# A nanobody against a DeoR-like sensor domain, residue by residue

The starting design was a 118-residue nanobody (VHH), modelled with all three CDRs and part of its framework against the target, a Mesorhizobium protein containing a DeoR-like transcriptional repressor C-terminal sensor domain. All structures and binding outcomes here were computed, not measured.

Target sequence: MRHGAAEQPGAEEARAPELTVATNSPGVASALADLPLVELFVLGGRYVRDLGTCVGGDTLAAVAQLGADLYFLGSCGLDASRGVTAFDSAEAEVKRAMAGNSAGIVIVVTNDKLATAAPYRVAAPDAISHLVVDKTAPSPILADFERLGAEIHFA

Starting design: QVQLQESGGGLVQAGGSLRLSCTTSGFTVNYRQLSWFRQAPGEEREFVGRIERYTGVTRYADSVKGRFTISRDNAKNTFYLQMNSLKTEDTAVYYCAAADYYPYTSYWGQGTQVTVSS

The predicted pose of the binder on its target:
Amino acid sequence: MRHGAAEQPGAEEARAPELTVATNSPGVASALADLPLVELFVLGGRYVRDLGTCVGGDTLAAVAQLGADLYFLGSCGLDASRGVTAFDSAEAEVKRAMAGNSAGIVIVVTNDKLATAAPYRVAAPDAISHLVVDKTAPSPILADFERLGAEIHFA
Amino acid sequence: QVQLQESGGGLVQAGGSLRLSCTTSGFTVNYRQLSWFRQAPGEEREFVGRIERYTGVTRYADSVKGRFTISRDNAKNTFYLQMNSLKTEDTAVYYCAAADYYPYTSYWGQGTQVTVSS
């Protein structure tokens, strides 16, 4: 079975393909809830409004039961030396767990997050599988990530 | 307890082939993202190729695509870099690495020297 992790957009209404999405975001869960071709796992726990996601021990326990093909990670700092970072320790803990249970990591960031770092490390810079950025993102920063093994995609 | 050991480096003529091995312990090779990196003197370490855990999807740097191939052998807890059509610019110390999600770095081997003579 194919698995997608949190923050994946909703699936199309095509014939019978199975897409499994697990998310700790009530917003993402609500957006996907009515899509019949999506099998949805809602990773509950303590909801933190400023993050828009659930965190804490119950969330971590739910993540531990899942393996995913890809983890889509946004709302993070991204730096070639520090890697993927987060501003909240509980958020970072869940992000580390999701990254650790996924075969590949997709980082989705806006330009203002490039070359920034927050206190809590989420993923090593050389662990990033795919990096999705705006086509106006500065080339030297992208070259650093390509050298570290990330495949660059422009949105 | 995670350990990686490269072997198979050496001197080879341009156009030749060489196979590097990375023997691992403390984890199962299928369980982690596994990569090869290289570093030429005076240069920053650069990505060569990767095999994703579980799925086995591989990806390569543009400079080696079509010439280098990564594979793994779960029974021997080893993964490999097959290098064909070698060029002098492939001369470097080659490192194998296994990714970790925290503290967000890879475990590294000591490196093995590959020298490609013209």

Numbering runs sequentially along each chain and follows no antibody scheme. The binder's framework residues Phe37, Glu44, Glu46 and Phe47 lay against target residues Arg147 to Gly149. Gln33 in CDR1 and the CDR2 residues Arg50, Glu52, Arg53 and Arg59 made hydrogen bonds, mostly to the target's backbone. CDR3 covered target Arg96, Gly100 and the stretch from Arg121 to Asp126. Each step made one change to the running best and was compared with it.

## CDR3 beside target Asp126

Histidine in place of the binder's Ser106 ranked about the same as the start. Serine had hydrogen-bonded to target Asp126, whereas histidine only grazed that residue and Ala124. The bond therefore seemed dispensable in this design, but the ring offered no advantage, and serine stayed.

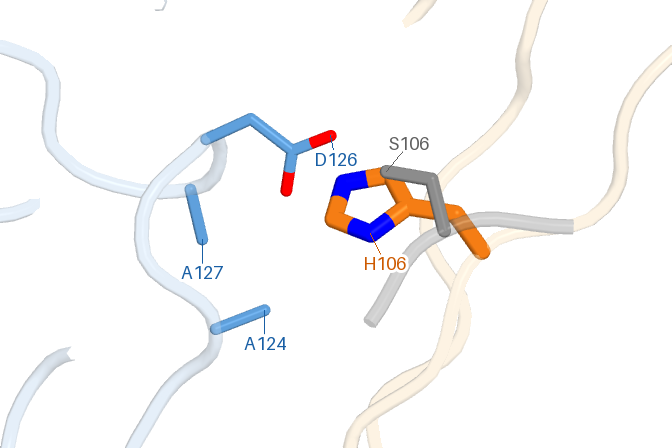
Histidine (orange) in place of Ser106 (gray), with target Ala124, Asp126 and Ala127 in blue. These views use one predicted model apiece and draw its polar contacts as dashes; the text follows the consensus of the predictions, so the two can differ.

## The charged face of CDR2

Histidine in place of Arg50 was predicted to weaken binding. This binder arginine had hydrogen-bonded to the backbone of target Asp126, Ile128, Leu148 and Gly149, and the variant could not be placed reliably on the target. A guanidinium group can serve several carbonyls at once, and histidine probably lacked the reach and the donors to do so.

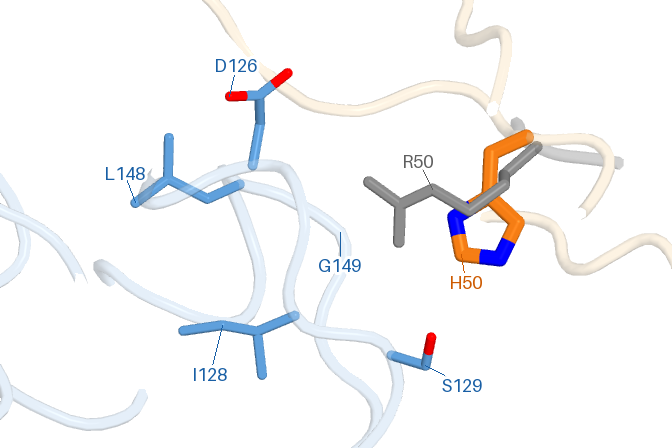
Histidine in place of Arg50, near target Asp126, Ile128, Leu148 and Gly149.

With tyrosine in place of Glu52, the design ranked worse. Glutamate had made a hydrogen bond to Ser129 in a target loop. The variant's binding mode was uncertain, so it is only an inference that a rigid ring could not present its hydroxyl where the carboxylate had been.

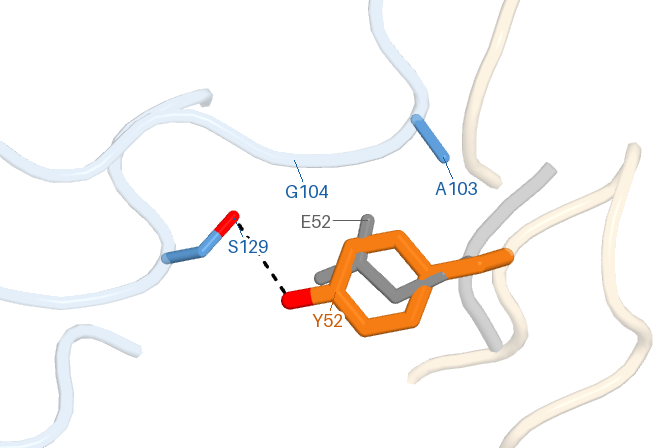
Tyrosine in place of Glu52, with target Ala103, Gly104 and Ser129.

Leucine in place of Arg59 was expected to reduce affinity. Arginine had bonded to the backbone of target Gly149 and rested against Ala150 and Glu151. Leucine's side chain cannot make that bond, but with no dependable model of the new complex, the cause remained open. The start was still the running best.

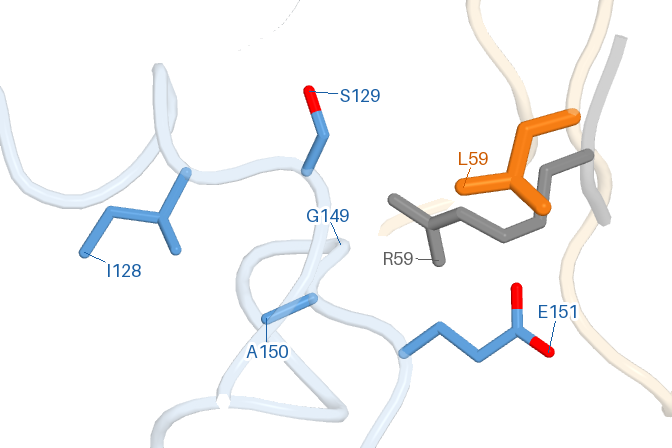
Leucine in place of Arg59, beside target Gly149, Ala150 and Glu151.

## CDR3 over the target's strand and helices

Alanine in place of Tyr104 was predicted to strengthen binding greatly, and this variant became the running best. Tyrosine had lain against target Arg121, Ala123 and Ala124. Alanine contacted the strand residues Arg121, Val122 and Ala123 along with Arg96, and the binder's Trp108 now reached target Asp126. A methyl group probably let the loop settle where the bulky ring had held it off.

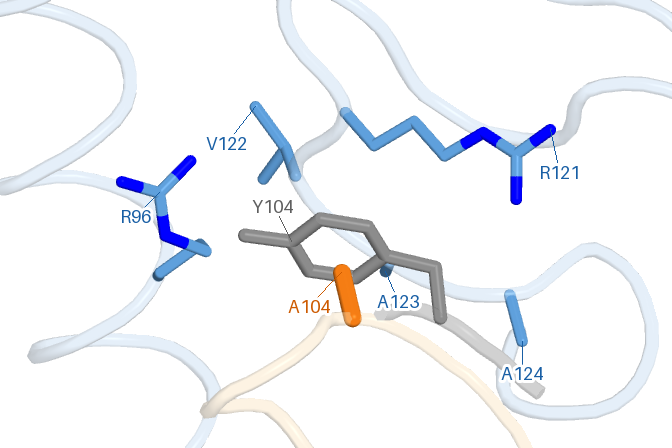
Alanine in place of Tyr104, with target Arg96 and Arg121 through Ala124.

Glutamate in place of Tyr101 left predicted binding essentially unchanged. In the running best, this tyrosine touched target Ala99, Gly100, Ile105 and Ala123, while glutamate merely brushed Gly100. The binder's Ala104 and Trp108 also lost their contacts with target Arg96 and Asp126, respectively. The contacts did not explain why these losses cost so little, and tyrosine was retained.

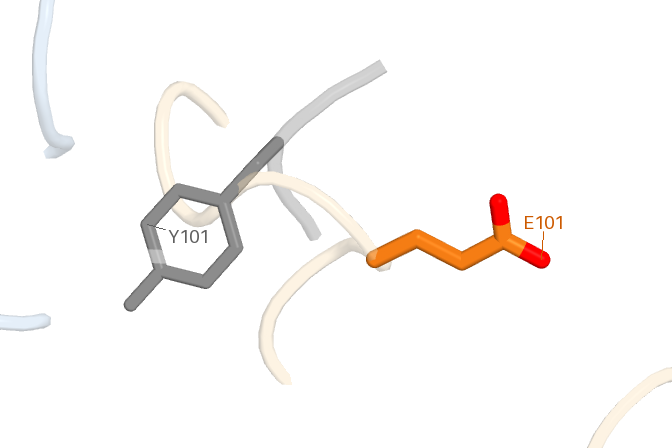
Glutamate in place of Tyr101, with the old binder laid onto the new pose and no target residue near enough to draw.

Valine in place of the binder's Ala99 ranked better and was carried forward. Alanine had scarcely reached target Ala127, but valine sat against both Asp126 and Ala127, suggesting that its branched side chain filled spare room beside that helix. The binder's Gln33 gained a hydrogen bond to the backbone of target Asp126, and Tyr101 met target Arg96, although binder Glu46, Glu52 and Ala104 each gave up a contact.

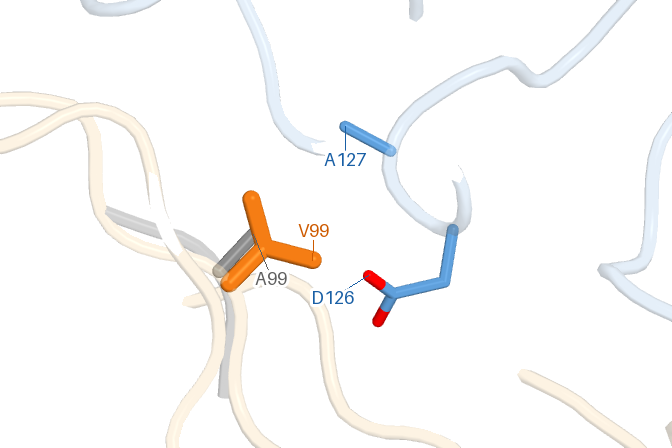
Valine in place of the binder's Ala99, next to target Asp126 and Ala127.

## Polar contacts in CDR2 and CDR3

Tyrosine in place of Arg53 was expected to reduce affinity sharply. Arginine had bonded to the backbone of target Gly100 and leaned on Ala103, whereas tyrosine found no lasting partner. The binder's Arg50 also lost its bonds to target Asp126 and Leu148, and new backbone bonds from binder Arg32 did not compensate. Arginine likely suited this spot because the end of a helix exposes carbonyls that favor a positive donor.

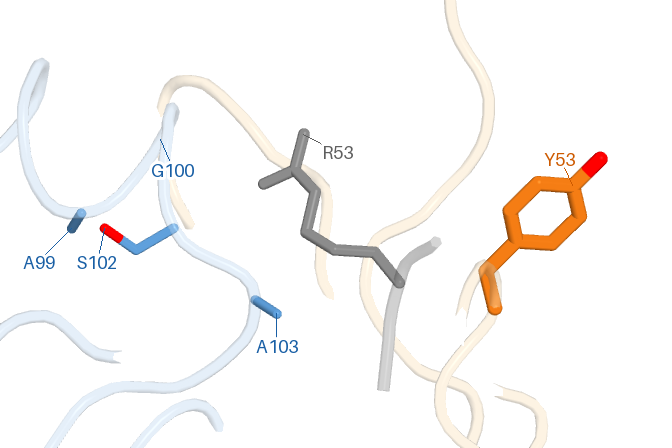
Tyrosine in place of Arg53, with target Ala99, Gly100, Ser102 and Ala103.

The next step, arginine in place of Ser106, ranked far worse. Serine had still been bonded to target Asp126, and the variant yielded no trustworthy complex. Since histidine had been tolerated in the starting design, arginine's length or charge seemed a likelier problem than the missing serine bond. A nearby aspartate does not guarantee a salt bridge.

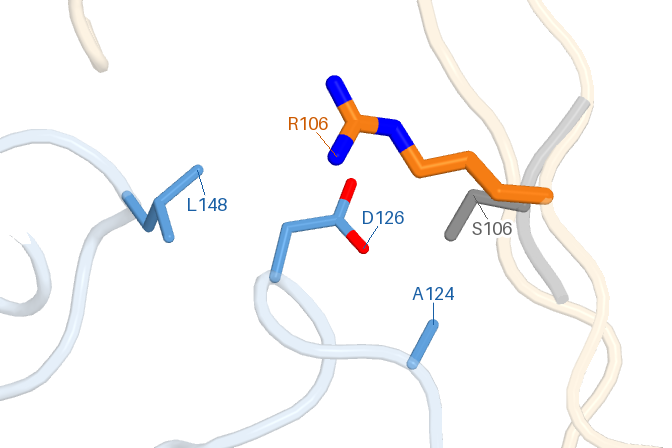
Arginine in place of Ser106, near target Ala124, Asp126 and Leu148.

Tryptophan in place of Glu52 was predicted to weaken binding severely. It removed the carboxylate that bonded to target Ser129, and no convincing placement emerged. As with tyrosine, a large aromatic group appeared poorly matched to this polar site.

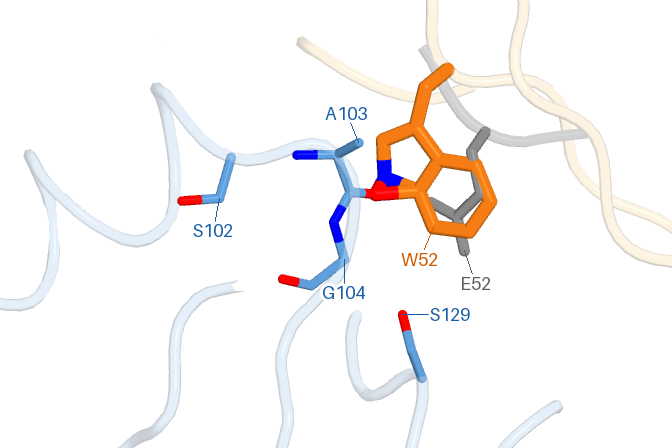
Tryptophan in place of Glu52, with target Ser102, Ala103, Gly104 and Ser129.

Valine in place of Arg59 ranked about level with the running best and was not adopted. Arginine had bonded to the backbone of target Gly149 and formed a salt bridge with Glu151, while valine made no consistent contact. The binder's Glu44 lost its salt bridge to target Arg147 but also escaped the like charge of Asp144, perhaps a partial offset. Arg59 thus looked dispensable here. Leucine's poorer result came in a different background, and the contacts did not settle the difference.

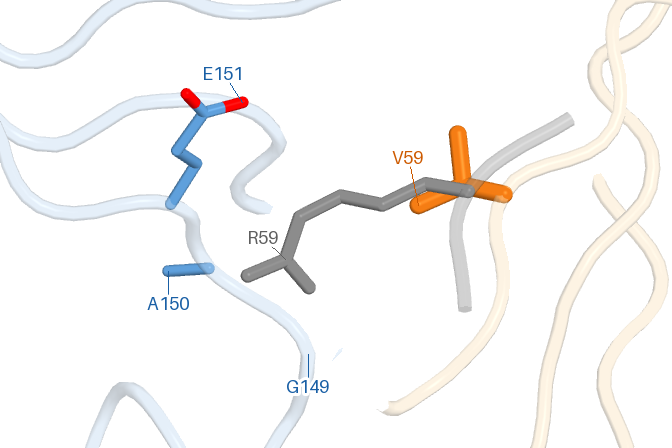
Valine in place of Arg59, beside target Gly149, Ala150 and Glu151.

## CDR3 and CDR1 around target Ala124 and Ala127

Leucine in place of Thr105 was expected to reduce affinity. Threonine had only skimmed target Ala124, and leucine added little beyond a light touch on Arg121. Meanwhile, binder Tyr101 lost target Arg96 and Ala123, and binder Phe37 lost target Asp126. The cost was plausibly indirect, through a shift in how CDR3 sat.

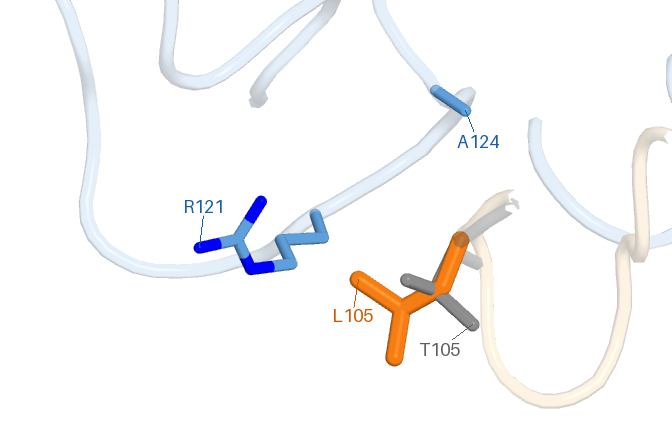
Leucine in place of Thr105, with target Arg121 and Ala124.

With phenylalanine in place of Gln33, the design ranked far worse. Glutamine's hydrogen bond to the backbone of target Asp126 gave way to a nonpolar contact with Ala127. The binder's Phe37, Phe47 and Arg50 each lost an interaction too, although its Arg32 gained some. The ring seemed to disturb the arrangement around target Asp126 that the amide had supported.

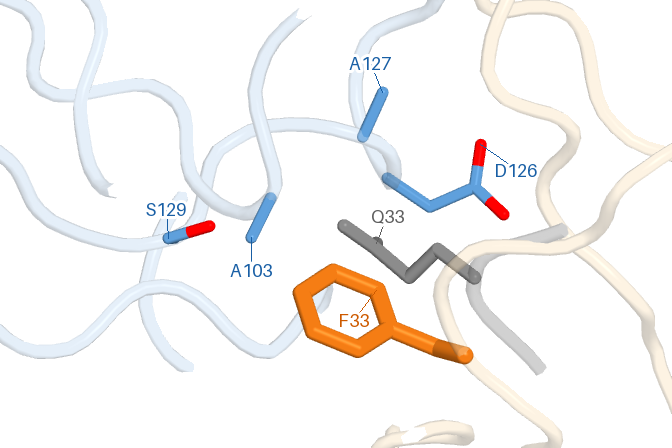
Phenylalanine in place of Gln33, near target Ala103, Asp126, Ala127 and Ser129.

## The CDR3 tip and the contact with target Ser129

Glycine in place of Ala104 was predicted to weaken binding substantially. Alanine's firm contact with target Arg121, Val122 and Ala123 dwindled to glancing touches on Val122, Ala123 and Ala124, and binder Tyr101 came away from target Arg96 and Ala123. Removing the methyl group probably both left a gap and loosened the loop.

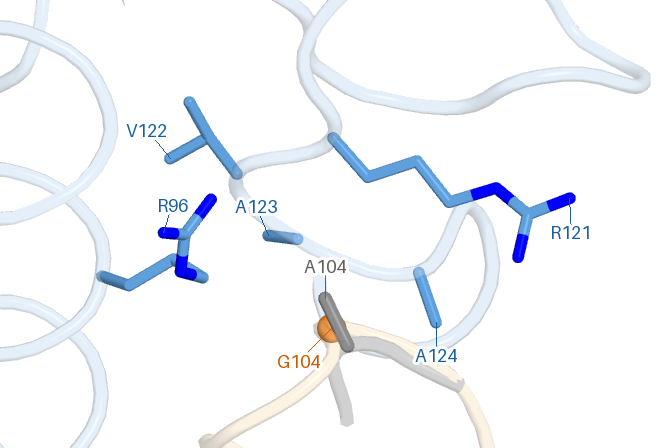
Glycine in place of Ala104, with target Arg96 and Arg121 through Ala124.

Leucine in place of Tyr102 ranked worse. Both side chains lay against target Arg96, but with leucine the neighboring binder residue Tyr101 lost its hold on target Arg96 and Ala123. A flat ring can stack against a guanidinium group, and it may also have helped position its neighbor.

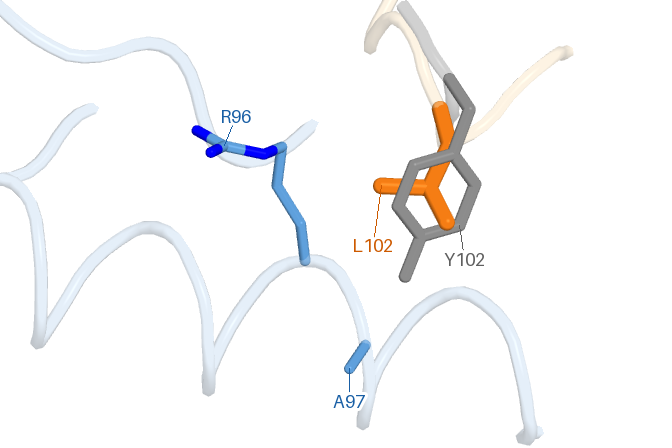
Leucine in place of Tyr102, beside target Arg96 and Ala97.

Aspartate in place of Glu52 was expected to reduce affinity markedly. The charge was preserved, but the bond to target Ser129 disappeared, leaving a faint contact with Ala103. Binder Gln33 switched its backbone partner from target Asp126 to Ala103, and binder Arg50 lost interactions with target Leu148 and Gly149. Together with the aromatic variants, this suggested that the site needed both glutamate's reach and its compact polar tip.

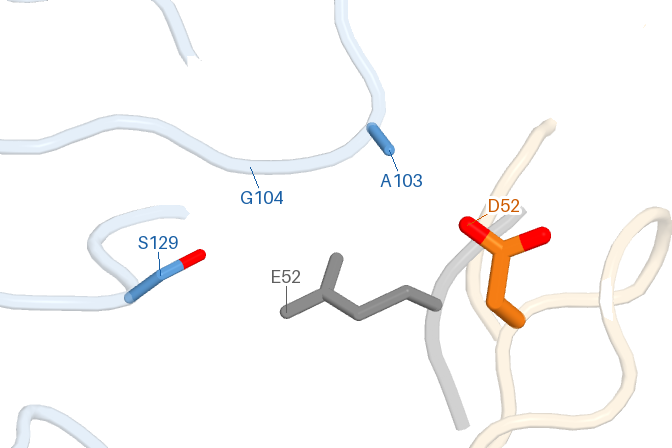
Aspartate in place of Glu52, with target Ala103, Gly104 and Ser129.

Leucine in place of Ala104 ranked far worse. It touched the same target residues as alanine, Arg121 through Ala123, and binder Arg53 even gained backbone bonds. However, binder Tyr101 lost target Arg96 and Ala123, and binder Phe37 lost target Asp126. Like the original tyrosine, leucine was probably too large for the loop to seat well.

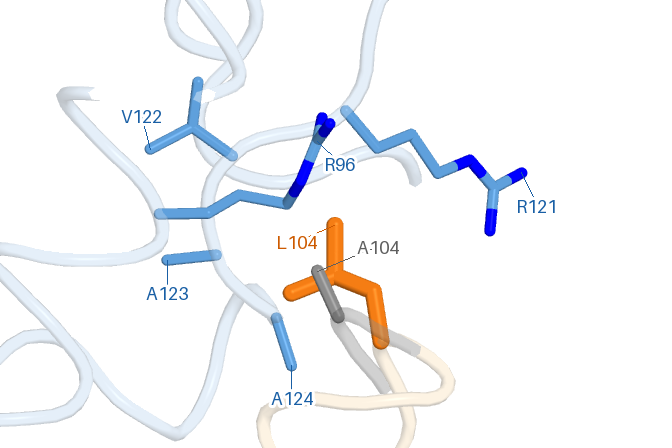
Leucine in place of Ala104, with target Arg96 and Arg121 through Ala124.

## The interface as a whole

The best design overall carried alanine in place of Tyr104 and valine in place of Ala99. It ranked far better than the start, and its interface was predicted with confidence.

Final design: QVQLQESGGGLVQAGGSLRLSCTTSGFTVNYRQLSWFRQAPGEEREFVGRIERYTGVTRYADSVKGRFTISRDNAKNTFYLQMNSLKTEDTAVYYCAAVDYYPATSYWGQGTQVTVSS

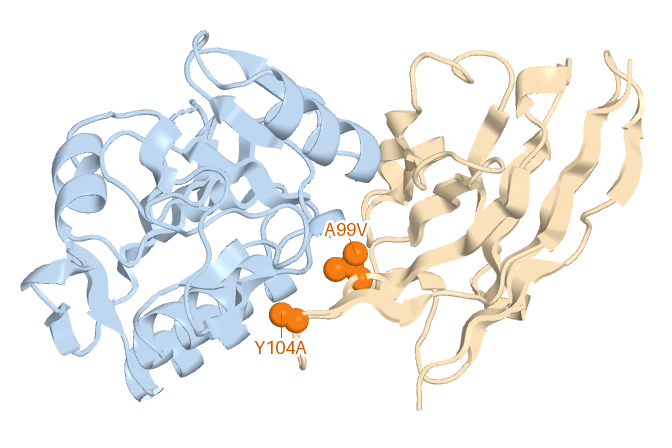
The final complex, with the target pale blue, the binder pale orange and the changed side chains, Val99 and Ala104, as orange spheres.

The predictions favored closely sized nonpolar side chains in CDR3. At binder position 104, against the target's Arg121 to Ala123 strand, alanine far outranked glycine, leucine and tyrosine. Position 99 had room for valine against target Asp126 and Ala127, while position 102 preferred tyrosine to leucine beside target Arg96.

Elsewhere, they favored polar side chains with enough reach: the binder's Gln33, Arg50 and Arg53 for the target's exposed backbone, and Glu52 for target Ser129. Framework residues Phe37, Glu44 and Phe47 covered the region around target Arg147 and Leu148, but were never varied. Binder positions 59, 101 and 106 each tolerated one replacement without gain.

The models argued against putting rings in place of those four polar anchors, shortening Glu52, or introducing leucine at 105 or arginine at 106. Above all, they favored a small side chain at 104 with the surrounding hydrogen bonds left intact.